The target is WcvA from Gammaproteobacteria: MKYLVTGVAGFIGSQVVARLCALGHQVIGIDNLNDYYDVNLKLARLDEINPLTTFQFIEMEVLLHYLKSNNLIKLYT

The starting binder is a nanobody, numbered sequentially along its chain: EVQLVESGGGLVQAGGSLRLSCVASGITLSSYSPAWYRQPPGNERDWVATINKGFALYADSVKGRFTVSRDNAKNTLYLQMNSLEPEDTATYYCWDWRARIWGQGTLVTVSS

The predicted pose of the binder on its target:
């Protein structure tokens, strides 16, 4: 099964990723690393889950650029 | 100390090709979705391409012409640029979300 999980660098989100990967599911995780809060804590949590072979991380700004560049969403200021 | 060093830029005629390199030290690029960005003269830095463990994503303007890749043994990210156009003129930067720093960039100038 494939899952898309937001907030994966958060306290709850990182635990969800670990559980889903332990059950053999594939997980694509999204989080924002450009905000002003807790970036070092987010990176520490990502360091724990990123080695999981069924987990892939996409930073939210990159995802939004991709969606806009391919005309899949419209971004407002 | 964490460093990202871009190279391989230069002057090329339209229709030509260049291969850019980004060598990382102090971090492992394969850990997070490393990316290429570019800053055209007088404009903002734009996303170009990202490579993940299982896939690559491209901005629509470069799809089919640019290929992002990496060599884990050399801790190096590559951008192969084919069919270059004058609008590809920019300073190219690599970015890693773990490192969160920019290198000095490498200038690409595409002349007609």
């Amino acid at each position: 099964m494939k899952y898309l999980v937001t907030g994966v660098a958060g306290f709850i989100g990182s635990q969800v990723v670990a559980r889903l990967c332990a059950l053999g599911h594939q997980v694509i995780g999204i989080d924002n690393l450009n905000d002003y809060y807790d970036v070092n804590l987010k990176l520490a949590r990502l360091d724990e889950i990123n080695p999981l072979t069924t987990f892939q991380f996409i930073e939210m700004e990159v995802l939004l650029h991709y969606l806009k560049s391919n005309n899949l969403i419209k971004l407002y200021t | 100390e964490v460093q990202l060093v871009e190279s391989g830029g230069g002057l090329v005629q339209a229709g030509g090709s260049l291969r850019l390199s980004c060598v990382a030290s102090g971090i492992t690029l394969s850990s997070y979705s490393p990316a290429w960005y570019r800053q055209p003269p007088g404009n903002e830095r734009d996303w170009v391409a990202t490579i993940n463990k299982g896939f690559a994503l491209y901005a629509d303007s470069v799809k089919g012409r640019f290929t992002v890749s990496r060599d884990n043994a050399k801790n190096t990210l590559y951008l192969q640029m084919n069919s270059l156009e004058p609008e590809d003129t920019a300073t190219y930067y690599c970015w890693d979300w773990r490192a969160r720093i920019w290198g000095q960039g490498t200038l690409v100038t595409v002349s007609s």

Every structure and every statement about binding here comes from computation, not measurement.

The first mutant, Y32I/P34T in CDR1, is predicted to bind about as tightly as the starting design, which remains the parent sequence. Binder Y32 rests on target L46 and F57 and hydrogen-bonds to the side chain and backbone of target D47. Isoleucine gives up those bonds but keeps the packing and adds target L43, perhaps an even trade. Neither residue at binder position 34 makes lasting contact with the target.

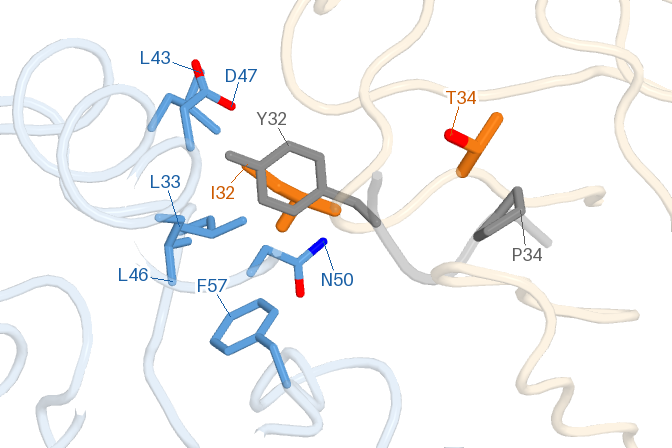
Y32I/P34T is shown with old side chains in gray, new ones in orange, and target residues including L43, L46, D47 and F57 in blue. In every panel, a dashed line is a polar contact in that particular model; the text goes by what most predictions agree on, which may be fewer bonds.

Y32H/Y58L/R98A is predicted to weaken binding greatly and is dropped. The mutant cannot be placed reliably on the target, so only the old contacts offer clues. Alanine cannot make the salt bridge between binder R98 and target D47, and histidine is less hydrophobic than the tyrosine beside target L46 and F57. Binder Y58 only grazes target Y66 and N70. Any of the changes could contribute.

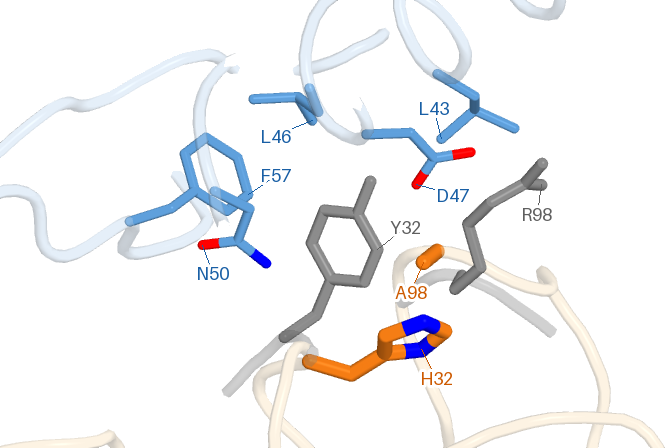
Y32H and R98A are shown with target L43, L46, D47 and F57.

F55L, in CDR2, is computed to be roughly neutral and is not kept. Leucine lies against target Q56 and I58 just as phenylalanine does, which suggests that this contact does not need an aromatic ring.

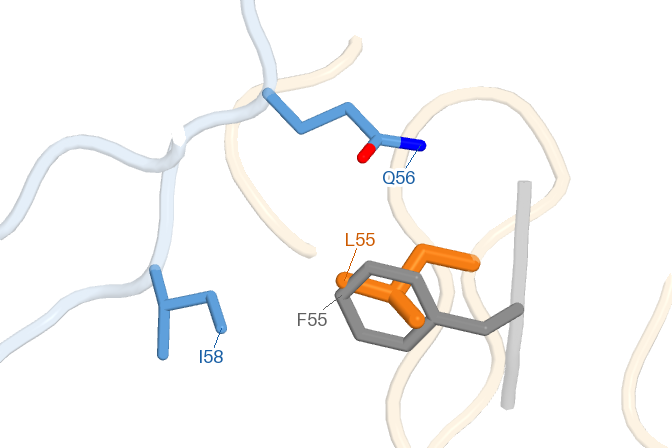
F55L appears beside target Q56 and I58.

Y32I/N52M/F55L is predicted to bind more tightly and becomes the parent sequence. Binder I32 sits against target L46, N50 and F57, without tyrosine's bonds to D47. In CDR2, M52 loses asparagine's hydrogen bond to the backbone of target F57, and both M52 and L55 only brush the target. These contacts do not explain the gain. N52M is the only change not seen before, but its effect may depend on the other two.

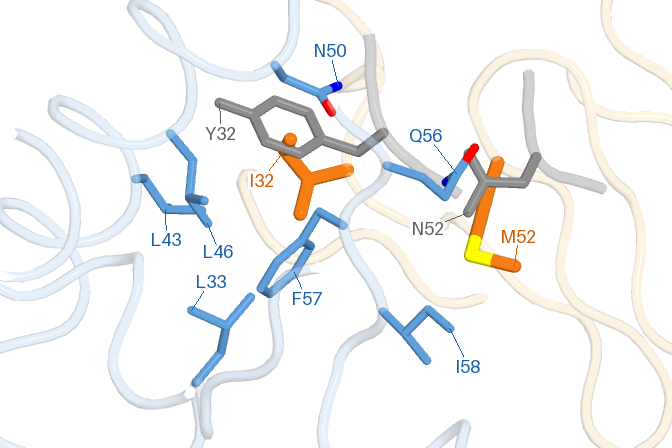
Y32I and N52M are drawn with target L46, N50, Q56, F57 and I58.

The CDR2 change L57Y is computed to be strongly unfavorable, so leucine stays. Binder L57 leans on Y66 in a target helix, whereas the tyrosine mutant yields no trustworthy model of the complex. A longer, rigid ring with a polar tip may not fit where leucine does.

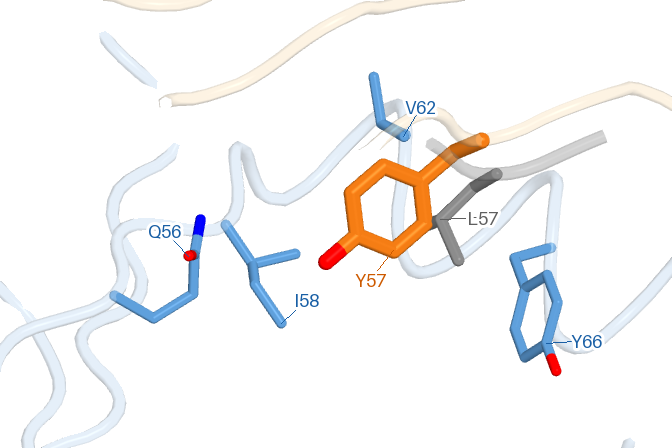
L57Y is shown with target I58, V62 and Y66.

In CDR3, W97V is predicted to strengthen binding and is carried forward. Tryptophan spreads across target L33, N34 and E59, a partly polar surface, while valine touches the nonpolar L33 and L43. Elsewhere, binder S33 gains a hydrogen bond to target E59, binder Y37 gains one to target H65, and binder W47 reaches target S69. Removing the bulky ring plausibly frees E59 and lets the surfaces settle together.

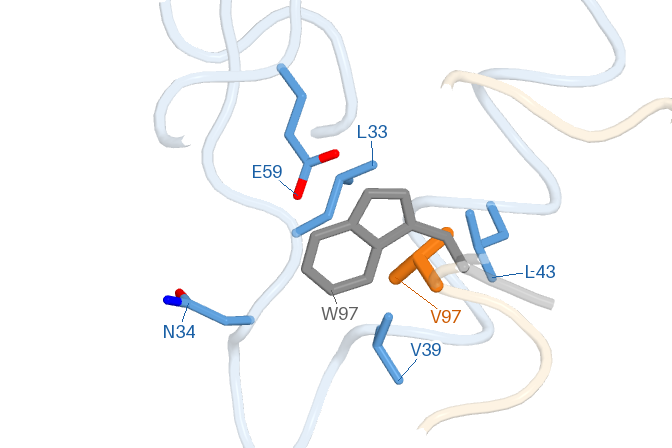
W97V appears among target L33, N34, L43 and E59.

With G54N/V97M, the nanobody is predicted to bind more weakly, and the parent sequence stands. Binder N54 adds a hydrogen bond to target Q56, but its neighbors K53 and L55 lose packing against target N50 and Q56, respectively. Binder M97 keeps target L33 and exchanges L43 for V39. Either change could be responsible, and an added hydrogen bond clearly does not guarantee a gain.

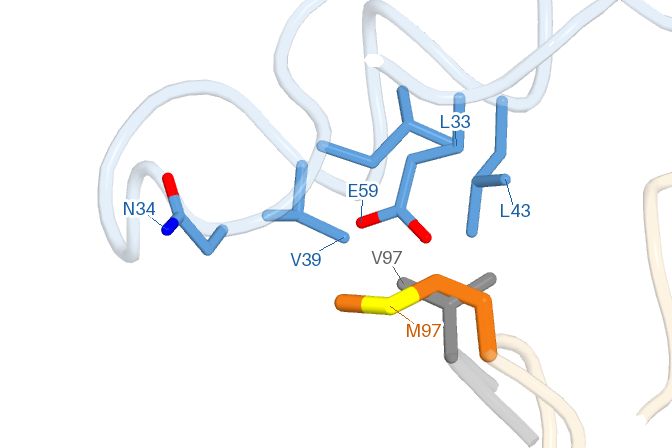
V97M is drawn with target L33, V39 and L43.

M52N/V97L is predicted to bind far more weakly and is discarded. Binder M52, which rests on target I58 in the parent sequence, gives way to an asparagine that hydrogen-bonds to target N50, Q56 and F57. Binder L97 keeps target L33 but touches E59 instead of L43. The contacts that binder S33, Y37 and W47 gained with W97V disappear. Leucine may crowd E59 much as tryptophan seems to, although the change at 52 could matter too.

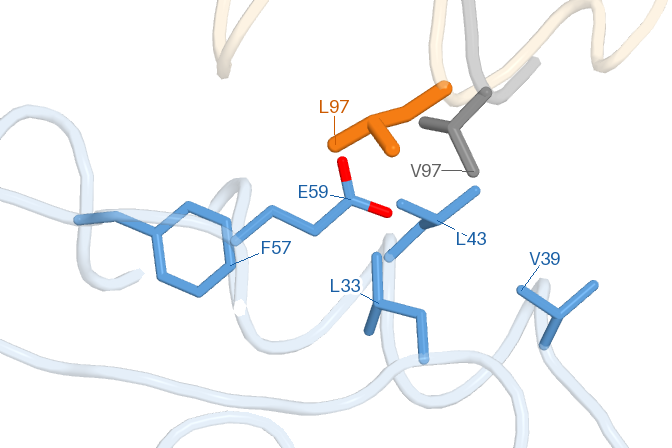
V97L is shown near target L33, L43 and E59.

I32T/Y58E is computed to be highly unfavorable and is set aside. No dependable binding arrangement emerges. Threonine would bring a smaller, more polar side chain to target L46 and F57, and glutamate would put a charge where binder Y58 skims target Y66 and N70. Both mutants that alter Y58 fare badly, but both also alter position 32, so the cause is unresolved.

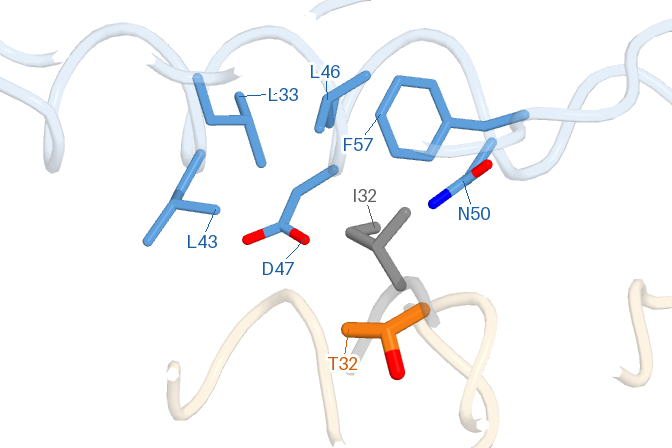
I32T appears with target L43, L46 and F57.

The reversion L55F is predicted to weaken binding, and leucine is retained. Either side chain contacts target Q56, but with phenylalanine, binder S33 loses its hydrogen bond to target E59 and binder Y37 loses its hold on target H65. The ring may shift how the nanobody sits. These two residues are about equivalent in the starting design, so the preference depends on the surrounding sequence.

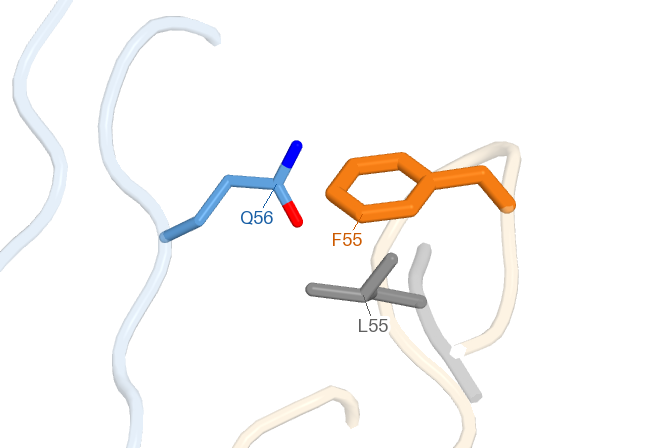
L55F is drawn beside target Q56.

R98N, in CDR3, is computed to be unfavorable and is rejected. Arginine lies along target L43 and forms a salt bridge with target D47. The short, neutral asparagine hardly reaches L43 and makes no bridge, while binder I32 also slips off target L46. Length and positive charge both seem useful here.

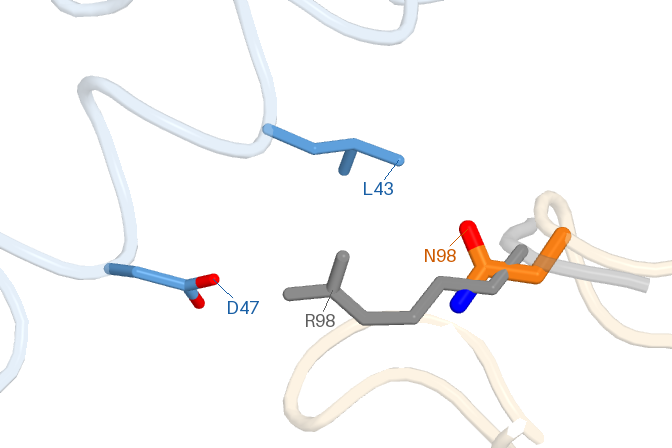
R98N is shown with target L43 and D47.

P34T/A59Q is predicted to strengthen binding and gives the new parent sequence. Binder position 34 still has no stable target contact, and Q59 in CDR2, like alanine, only grazes target S69. The effect appears indirect: binder S33 and L55 gain packing against target E59 and I58, respectively, and binder R100 hydrogen-bonds to the backbone of target L33, while framework Y37 and W47 lose some packing. Neither change can be credited alone.

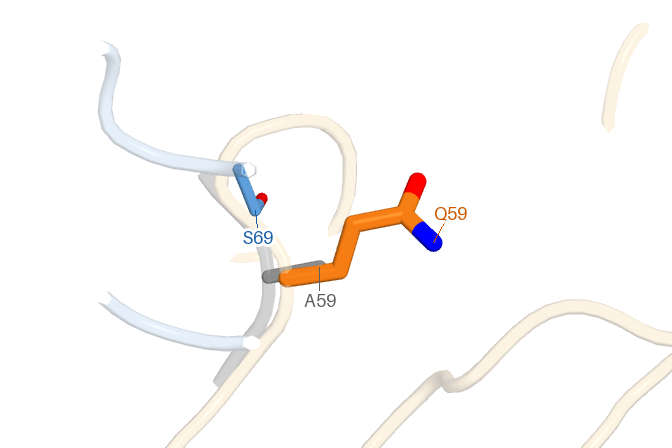
A59Q appears next to target S69.

The CDR2 mutant G54Q is predicted to bind more tightly and is adopted. Glycine lightly touches target Q56, and glutamine has no consistent partner, so direct contact does not explain the result. The loop may adjust, since binder M52 gains a backbone hydrogen bond to target Q56 and packing against E59, while binder K53 loses its own backbone bond to Q56 and its packing against target N50.

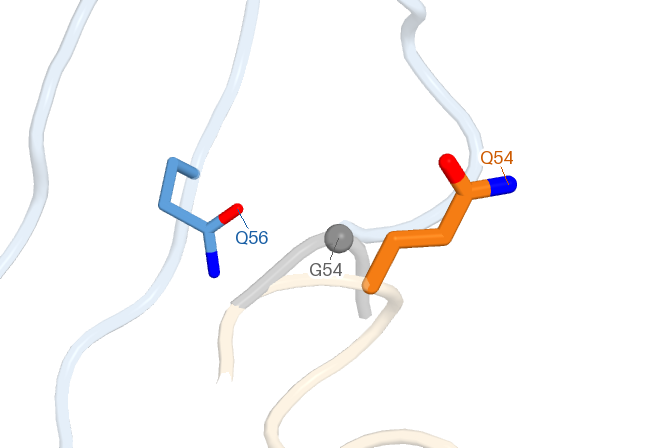
G54Q is drawn with target Q56.

V97P/R100K, both in CDR3, is computed to be unfavorable and is not carried forward. Proline keeps valine's contact with target L33 and adds L43. Binder R100 hydrogen-bonds to the backbone of target L33 and rests on V39, whereas lysine only skims target V39 and N40. Losing arginine's contacts is a plausible cause, though proline may also constrain the loop.

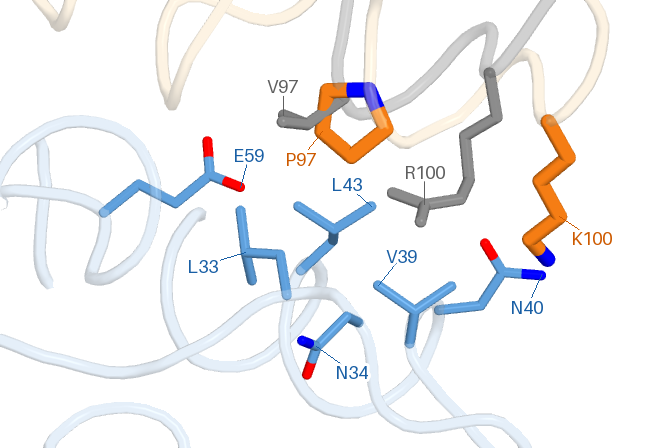
V97P/R100K is shown among target L33, V39, N40 and L43.

R98K leaves predicted binding about the same, and the parent sequence keeps arginine. Lysine preserves both the packing against target L43 and the salt bridge with D47. Together with R98N, this suggests that the site wants a long, positive side chain and accepts either one.

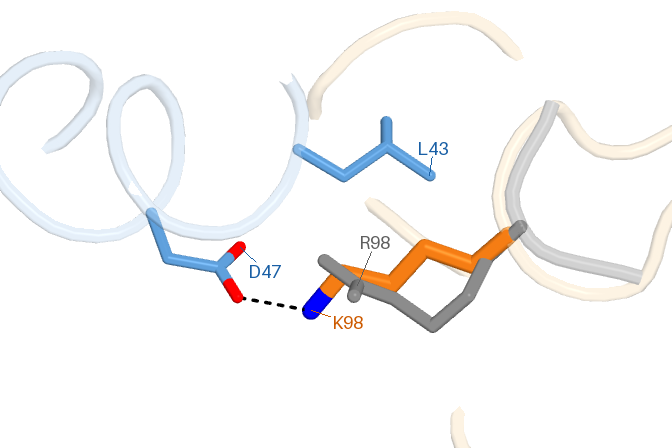
R98K appears beside target L43 and D47.

In CDR1, S31Y is computed to make little difference and is not adopted. Serine hydrogen-bonds to target N50 through its side chain and backbone, while tyrosine scarcely meets it. Gains elsewhere, such as a bond from binder Y37 to target H65, may compensate, although binder W47 and M52 lose some packing.

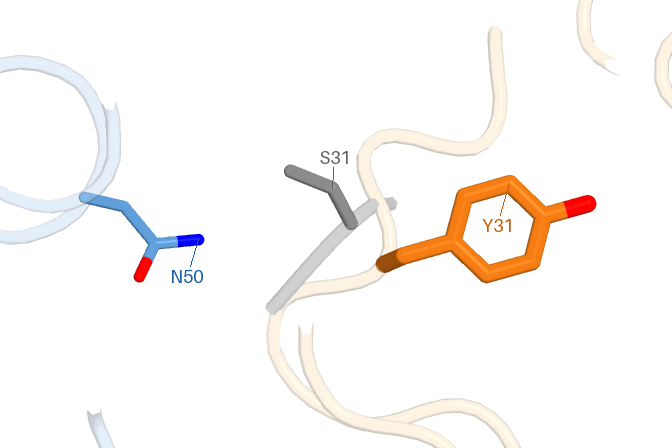
S31Y is drawn with target N50.

S31E is predicted to bind about as tightly as the parent sequence, so serine stays. Glutamate retains only the backbone hydrogen bond to target N50, and binder K53 gains packing against that residue. Serine's side-chain bond appears dispensable.

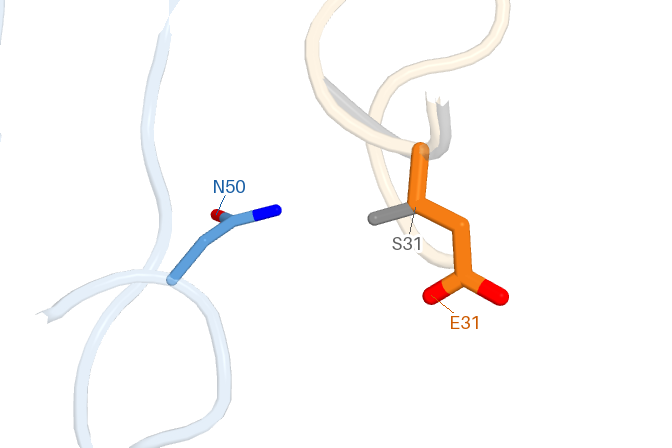
S31E is shown next to target N50.

L57Q/R98Q is predicted to weaken binding and is dropped. Binder Q57 contacts target V62 in place of leucine's partner Y66. Binder Q98 still lies along target L43 but has no charge to pair with D47. The result fits the other variants at both positions, without showing which loss costs more.

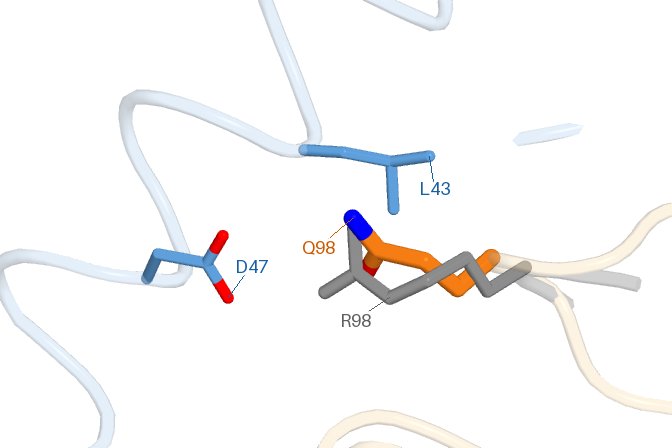
R98Q appears with target L43 and D47.

The best design overall carries Y32I/P34T/N52M/G54Q/F55L/A59Q/W97V and is predicted to bind far more tightly than the starting nanobody: EVQLVESGGGLVQAGGSLRLSCVASGITLSSISTAWYRQPPGNERDWVATIMKQLALYQDSVKGRFTVSRDNAKNTLYLQMNSLEPEDTATYYCWDVRARIWGQGTLVTVSS

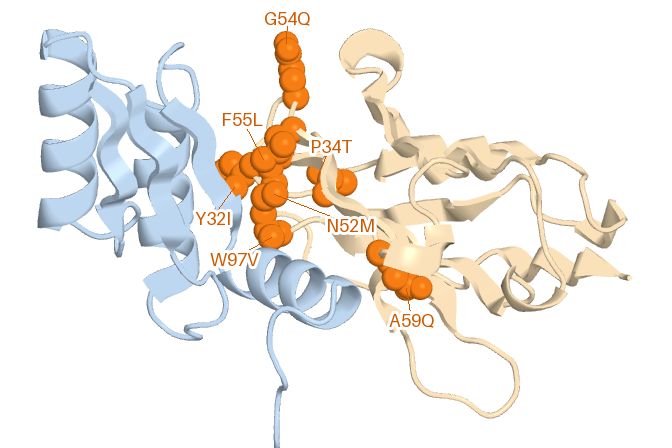
The whole final complex is shown with the target in pale blue, the binder in pale orange, and side chains that differ from the start as orange spheres.

Against this target, the predictions favor aliphatic side chains at several central contacts: binder I32 on target L46 and F57, binder M52 and L55 on the target strand around I58, binder L57 on target Y66, and a compact binder V97 on target L33. Framework W47 covers the target helix bearing V62, H65 and Y66.

Polar contacts accompany this packing. Binder position 98 does best with arginine or lysine to pair with target D47, binder S33 hydrogen-bonds to target E59, and binder K53 and R100 bond to the target backbone. Binder Q54 and the T34/Q59 pair seem to help indirectly, while position 31 tolerates quite different residues.

In the binder, the predictions argue against tyrosine at 57, tryptophan at 97, a neutral residue at 98 and, in the improved sequence, phenylalanine at 55. Histidine or threonine at 32, methionine, leucine or proline at 97, and replacement of Y58 or R100 also deserve caution, though that evidence comes only from combined changes.